# Designing a nanobody against UPF0235 protein BHV42_02365

The site on the bacterial UPF0235 protein BHV42_02365 is chemically mixed: hydrophobic side chains on its strands lie among acidic, basic and hydroxyl groups. A binder has to cover the former without leaving the latter buried and unpaired. All structures and binding outcomes here are computed rather than measured.

Target sequence: MLKATKDGQVLLLRISPNASKNKIIKTSDGIKIKITAQPIDGKANKALIEFLSKQFKVPKSYFEIIRGETSKDKSVLINNIDAEKVNQINEMLNNIK

Starting nanobody: ELQLVESGGGLVQAGGSLTVSCAASGDISRYILMGWSRQAPGKERELVAEIFSEGFTNYADTVKGRFTISRDNAKNTLYLQMNSLKPEDTAMYYCAARGSRRYSGGKIHWGQGTQVTVSG

Predicted structure:
């Protein structure tokens, strides 16, 4: 679920790198993102943002990683999205699996 | 530039409690995210706990149920209450604050750290 803040919506997620395909998985512990990219060095972060941008239909520039740039556990801020988009994303995340 | 100063570290017996504090030189209410990280010798720095400006918290699995993060915007202070301490909690504890790109360019402000040592 997205968490509302003064500066936008925050998504807490965990990265599972070296996957065969990019995929969002809902687990009992939260949202896990499988990413095919390997290194943590910014390429995986670009791939993550690109994937989320396509999945949520939100421009890449609206995303920023505010914690965990070099960690599998990340806090991602999504700015400039309205309540309708927030509801769409939350519905999508709730319906995974 | 925001300055962060940790205090309250020290030596404590296993099973004991300790509160560490982080005093900020300015208004912390504008920082979307504040948190505590720790680094033990020979290990990478790891997130311990974080708190968002709206009060949402997140904890590392290793501290859930034992540690509590809080922030007091009126006092410009971040706290970490640590209960049921274990020798594995021994580390230098660092305070951090981050705004969104629009607020401070997304820069992370770090303190210098406070040492917590848990003896068994």
């Amino acid at each position: 679920m997205l968490k509302a803040t003064k500066d936008g919506q925050v998504l807490l997620l965990r990265i599972s790198p070296n996957a065969s395909k990019n995929k969002i998985i809902k687990t009992s512990d939260g949202i896990k993102i499988k990413i095919t990219a390997q290194p943590i060095d910014g390429k995986a972060n670009k791939a993550l943002i690109e994937f989320l941008s396509k999945q949520f239909k939100v421009p890449k520039s609206y995303f920023e990683i505010i914690r965990g740039e070099t960690s599998k556990d990340k806090s991602v801020l999504i700015n400039n999205i309205d309540a309708e988009k927030v509801n769409q994303i939350n519905e999508m995340l709730n319906n995974i699996k | 530039e925001l300055q962060l100063v940790e205090s309250g570290g020290g030596l404590v017996q296993a099973g004991g409690s300790l509160t560490v504090s982080c005093a900020a030189s300015g208004d912390i209410s504008r920082y979307i995210l504040m948190g505590w990280s720790r680094q033990a010798p020979g290990k990478e720095r790891e997130l311990v706990a974080e708190i968002f400006s709206e009060g949402f918290t997140n904890y590392a699995d290793t501290v859930k149920g034992r540690f509590t993060i809080s922030r007091d915007n009126a006092k410009n202070t971040l706290y970490l209450q640590m209960n049921s301490l274990k020798p594995e909690d021994t580390a230098m504890y660092y305070c951090a604050a981050r705004g969104s790109r629009r607020y401070s360019g997304g820069k992370i402000h770090w303190g210098q750290g406070t040492q917590v040592t848990v003896s068994g």

Numbering is sequential along each chain, not by an antibody scheme. Substitutions are in the binder, and each variant is made from the running best and compared with it.

1. S53→D and N58→V alter CDR2, where S53 grazes target T5 and K6 and N58 rests on target L12. Together they increase predicted affinity and are kept. D53 packs against both its neighbours and hydrogen-bonds to the K6 backbone, while V58 hardly reaches L12. The closer fit of D53 may be responsible, though this variant cannot separate the two.

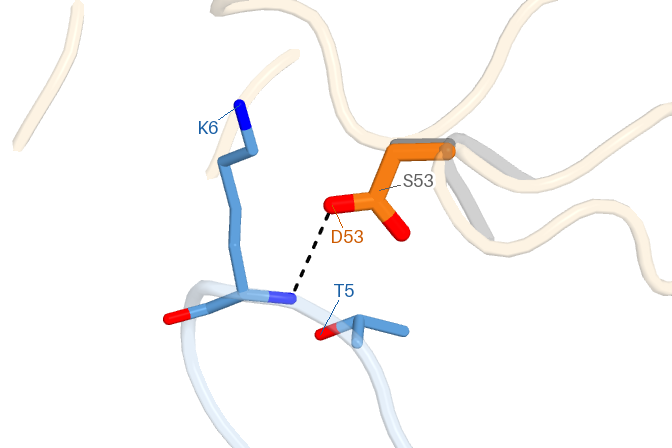
Close-up of S53→D, with the old side chain gray, the new one orange, and target T5 and K6 blue. Only one of the repeated predictions is pictured each time, with dashes for its possible hydrogen bonds; some don't hold up in repeat predictions, and the text doesn't count them.

2. R101→I replaces a CDR3 arginine that hydrogen-bonds to the target F63 backbone and lies against target E64. Incorporating it is expected to reduce affinity, so R101 stays. Isoleucine keeps the packing and main-chain bond with E64 but loses the F63 bond, which probably needs arginine's side-chain donors.

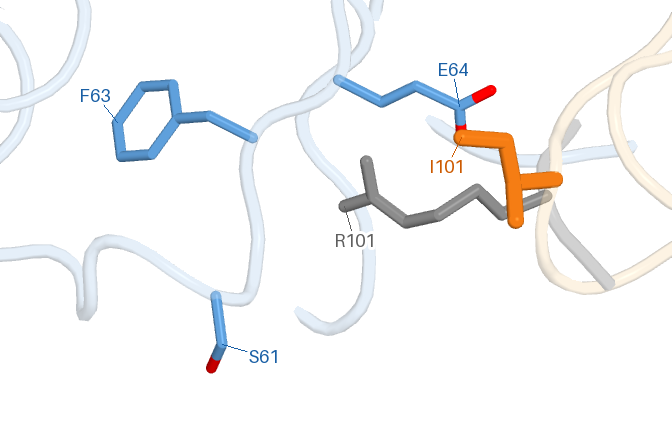
R101→I beside target S61, F63 and E64.

3. E54→L changes a CDR2 glutamate lying against target A4 and T5. Modelled binding rises, and L54 joins the running best. Leucine touches the same residues, plausibly without the cost of stripping water from a charge.

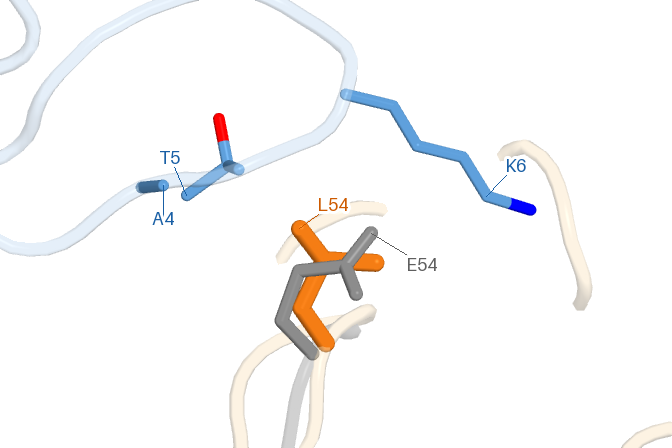
E54→L beside target A4, T5 and K6.

4. G105→R alters a CDR3 glycine with no lasting target contact. It is predicted to be roughly binding-neutral and is not kept. Arginine also finds no steady partner, suggesting that this position lies outside the interface.

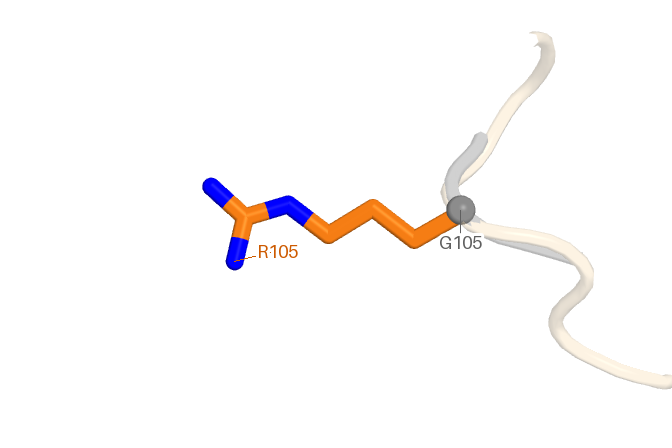
G105→R, with no target residue near enough to draw.

5. R98→A shortens a CDR3 arginine that packs against target I66, bonds to its backbone and forms a salt bridge with target E69. Introducing it leaves computed affinity about unchanged, and R98 stays. Alanine only brushes I66, but binder I32 gains packing there, as does binder F52 on target L12, perhaps offsetting the lost bonds.

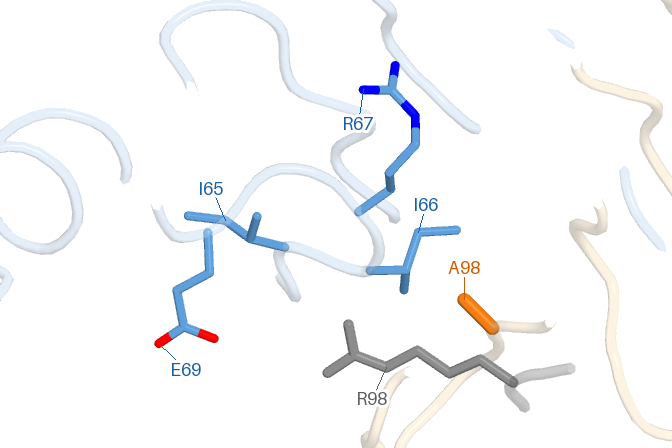
R98→A beside target I65, I66, R67 and E69.

6. R98→I replaces the same partner of target I66 and E69 with a branched hydrophobe. The change decreases predicted affinity and is discarded. Isoleucine touches I66 without the polar bonds, and binder L33 loses its I66 contact. Since alanine is tolerated, awkward shape is a likelier cause than lost charge alone.

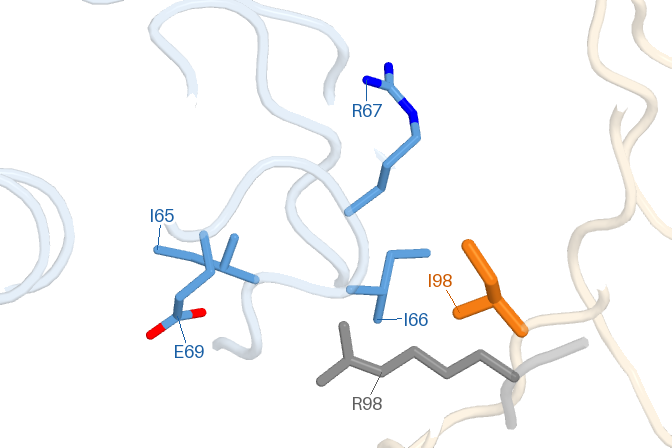
R98→I beside target I65, I66, R67 and E69.

7. S100→G removes a CDR3 side chain that touches and hydrogen-bonds to target D7. This is expected to reduce affinity, so S100 stays. Glycine merely skims target D7, E64 and L77; lost contact and a floppier loop may both contribute.

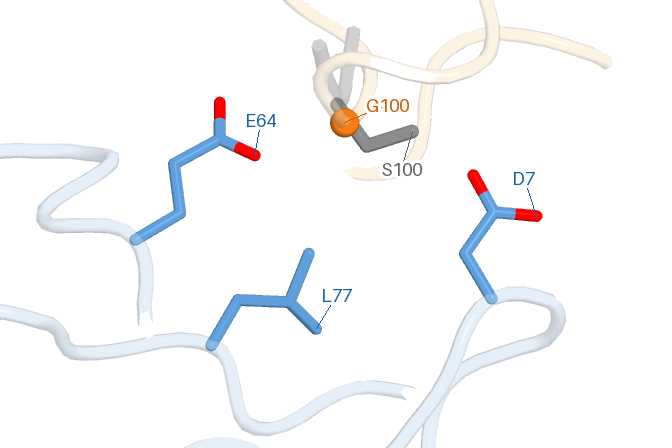
S100→G beside target D7, E64 and L77.

8. D53→Q comes with R101→H. D53 sits against target T5 and K6, while R101 bonds to target S61, F63 and E64. Modelled binding drops sharply, and neither is kept. Q53 holds K6 but loses T5, and H101 retains only its main-chain bond to E64. Histidine probably lacks arginine's reach, though either substitution could contribute.

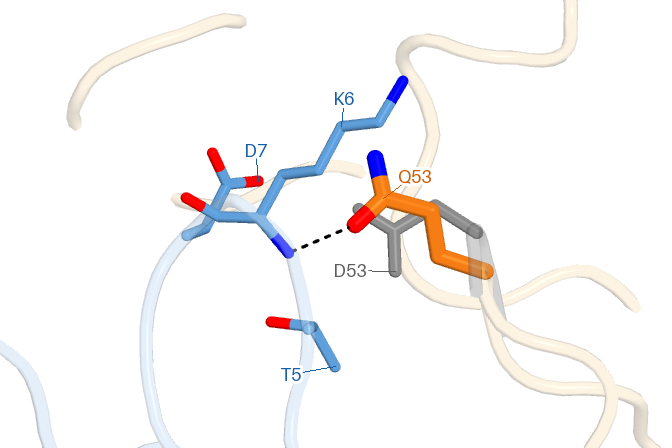
D53→Q beside target T5, K6 and D7.

9. D53→H and R98→S replace the residues contacting target T5 and K6, and target I66 and E69, respectively. The pair is predicted to hinder binding severely and is discarded. No reliable bound arrangement emerges, so contacts cannot explain the loss.

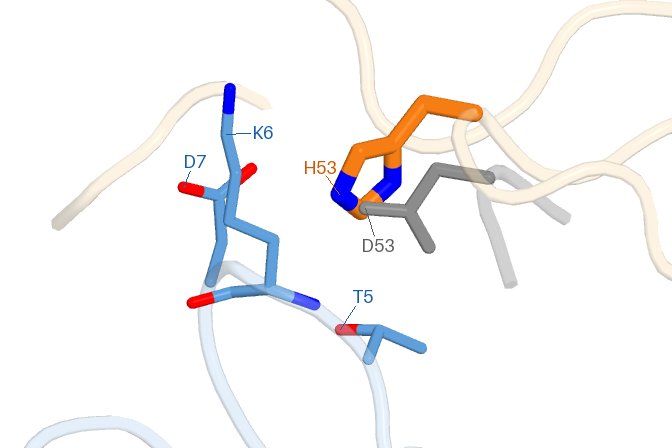
D53→H with target T5, K6 and D7.

10. S100→Y puts an aromatic ring in place of the serine bonded to target D7. Introducing it greatly decreases computed affinity, and serine stays. Tyrosine lies against target K6 and D7 without that bond, and binder R101 loses its bond to target F63. The ring's bulk may displace CDR3.

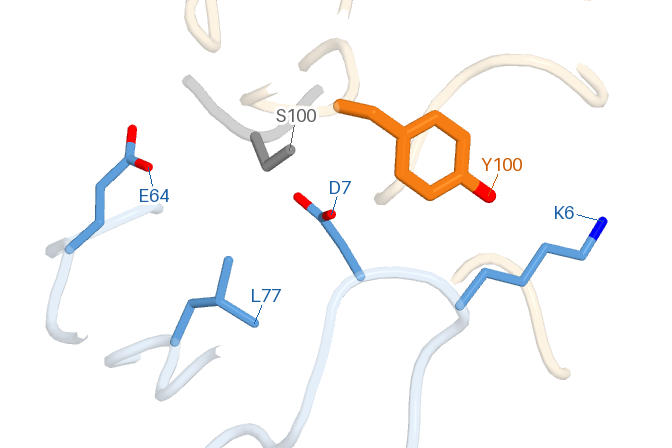
S100→Y beside target K6, D7, E64 and L77.

11. D53→S restores the starting residue beside target T5 and K6, while K107→S changes a CDR3 lysine without stable target contact. The pair decreases predicted affinity and is not kept. S53 retains the K6 bond but loses T5 packing, S107 finds no partner, and binder L33 and R98 release target I66. Position 53 seems the likelier cause, although an indirect effect of S107 is possible.

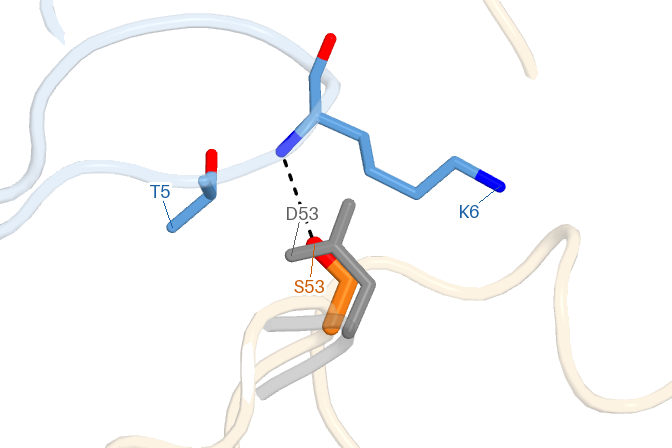
D53→S beside target T5 and K6.

12. F52→V shrinks a CDR2 residue resting on target T5 and V10. Incorporating it is expected to reduce affinity greatly, so F52 stays. Valine scarcely reaches either residue, and binder L47 loses contact with target R67. The ring probably fills space that helps seat the wider interface.

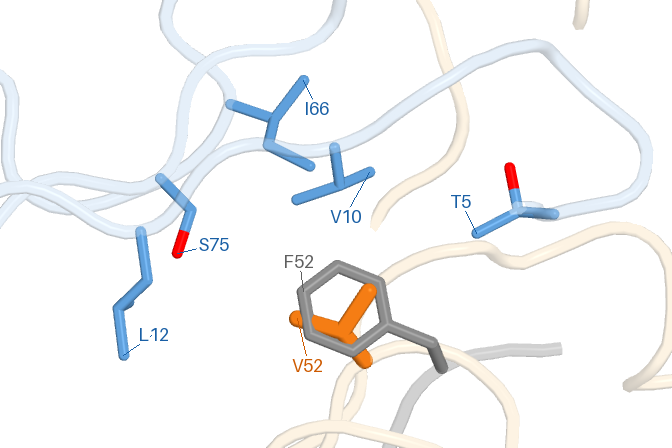
F52→V beside target T5, V10, L12, I66 and S75.

13. V58→N restores the starting residue where valine lightly touches target L12 and R67. Modelled binding rises, and N58 is carried forward. Asparagine packs against L12, apparently fitting better despite its polarity. This also points to D53 as the source of the first variant's gain.

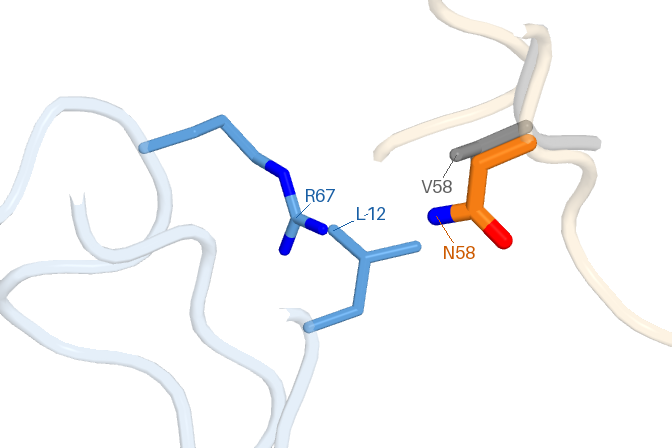
V58→N beside target L12 and R67.

14. F52→Y adds a hydroxyl to the ring on target T5 and V10, and S100→T adds a methyl to the serine bonded to target D7. The pair is predicted to help binding, and both enter the running best. Y52 keeps its packing and hydrogen-bonds to target S75, which loses its bond to binder E50. T100 gives up the D7 bond but packs against target D7 and L77. Either small addition could improve the fit.

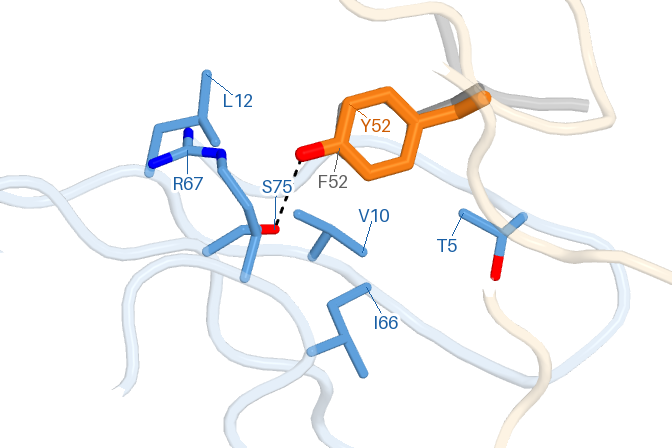
F52→Y beside target T5, V10, L12, I66, R67 and S75.

15. Y52→Q and R98→G replace the ring contacting target T5, V10 and S75 and the arginine contacting target I65, I66 and E69. Introducing them greatly decreases computed affinity, and neither is kept. The binder cannot be placed with confidence, so contacts offer no explanation, though the result echoes the loss of the ring in F52→V.

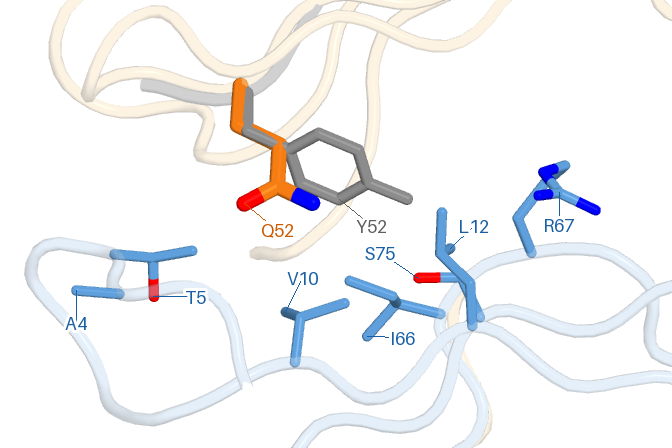
Y52→Q, laid onto the earlier design's pose, with target A4, T5, V10, L12, I66, R67 and S75.

16. L54→R and R101→S replace the leucine on target A4, T5 and K6 and the arginine bonded to target S61, F63 and E64. Together they decrease predicted affinity and are discarded. R54 touches only T5, while S101 bonds to E64 but not S61 or F63. Reduced packing and lost backbone bonds are both plausible causes.

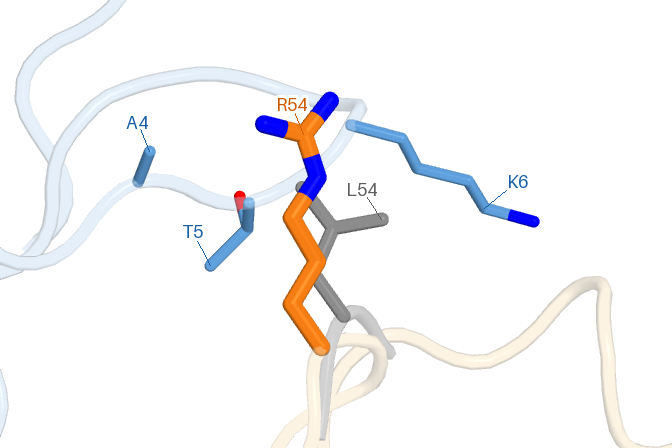
L54→R beside target A4, T5 and K6.

The overall best is variant 14, which carries F52→Y, S53→D, E54→L and S100→T. It has a confidently modelled interface and is predicted to bind far better than the starting nanobody.

Final sequence: ELQLVESGGGLVQAGGSLTVSCAASGDISRYILMGWSRQAPGKERELVAEIYDLGFTNYADTVKGRFTISRDNAKNTLYLQMNSLKPEDTAMYYCAARGTRRYSGGKIHWGQGTQVTVSG

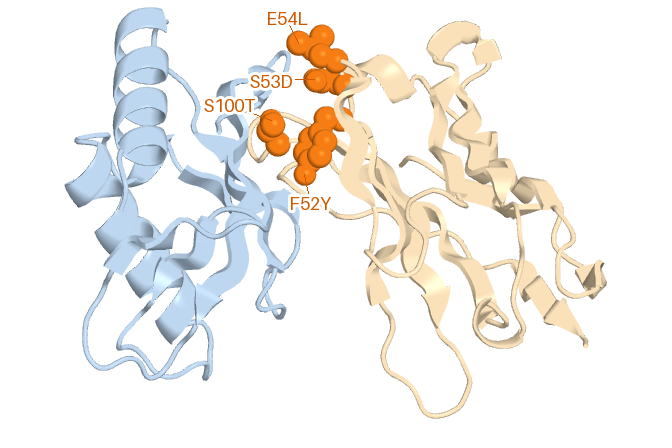
The whole final complex, with the target pale blue, the binder pale orange and side chains that differ from the start as orange spheres.

Against this target, the predictions favor a CDR2 that fits closely over the N-terminal strands and their connecting loop. That means an aromatic ring at binder position 52 on target T5 and V10, aspartate at 53 against target T5 and K6, leucine over glutamate at 54, and asparagine over valine at 58 beside target L12. In CDR3 they favor a small hydroxyl-bearing residue at 100 beside target D7, and arginine at 101 to reach the target backbone at S61 and F63.

Binder position 98 accepts arginine or alanine but fares worse with isoleucine. Binder I32, L33, L47 and F56 supply further packing, and binder E50 pairs with target R67, though no variant tests these positions. The predictions argue against removing the ring at 52, placing glycine or a bulky ring at 100, and giving up the long hydrogen-bond donor at 101.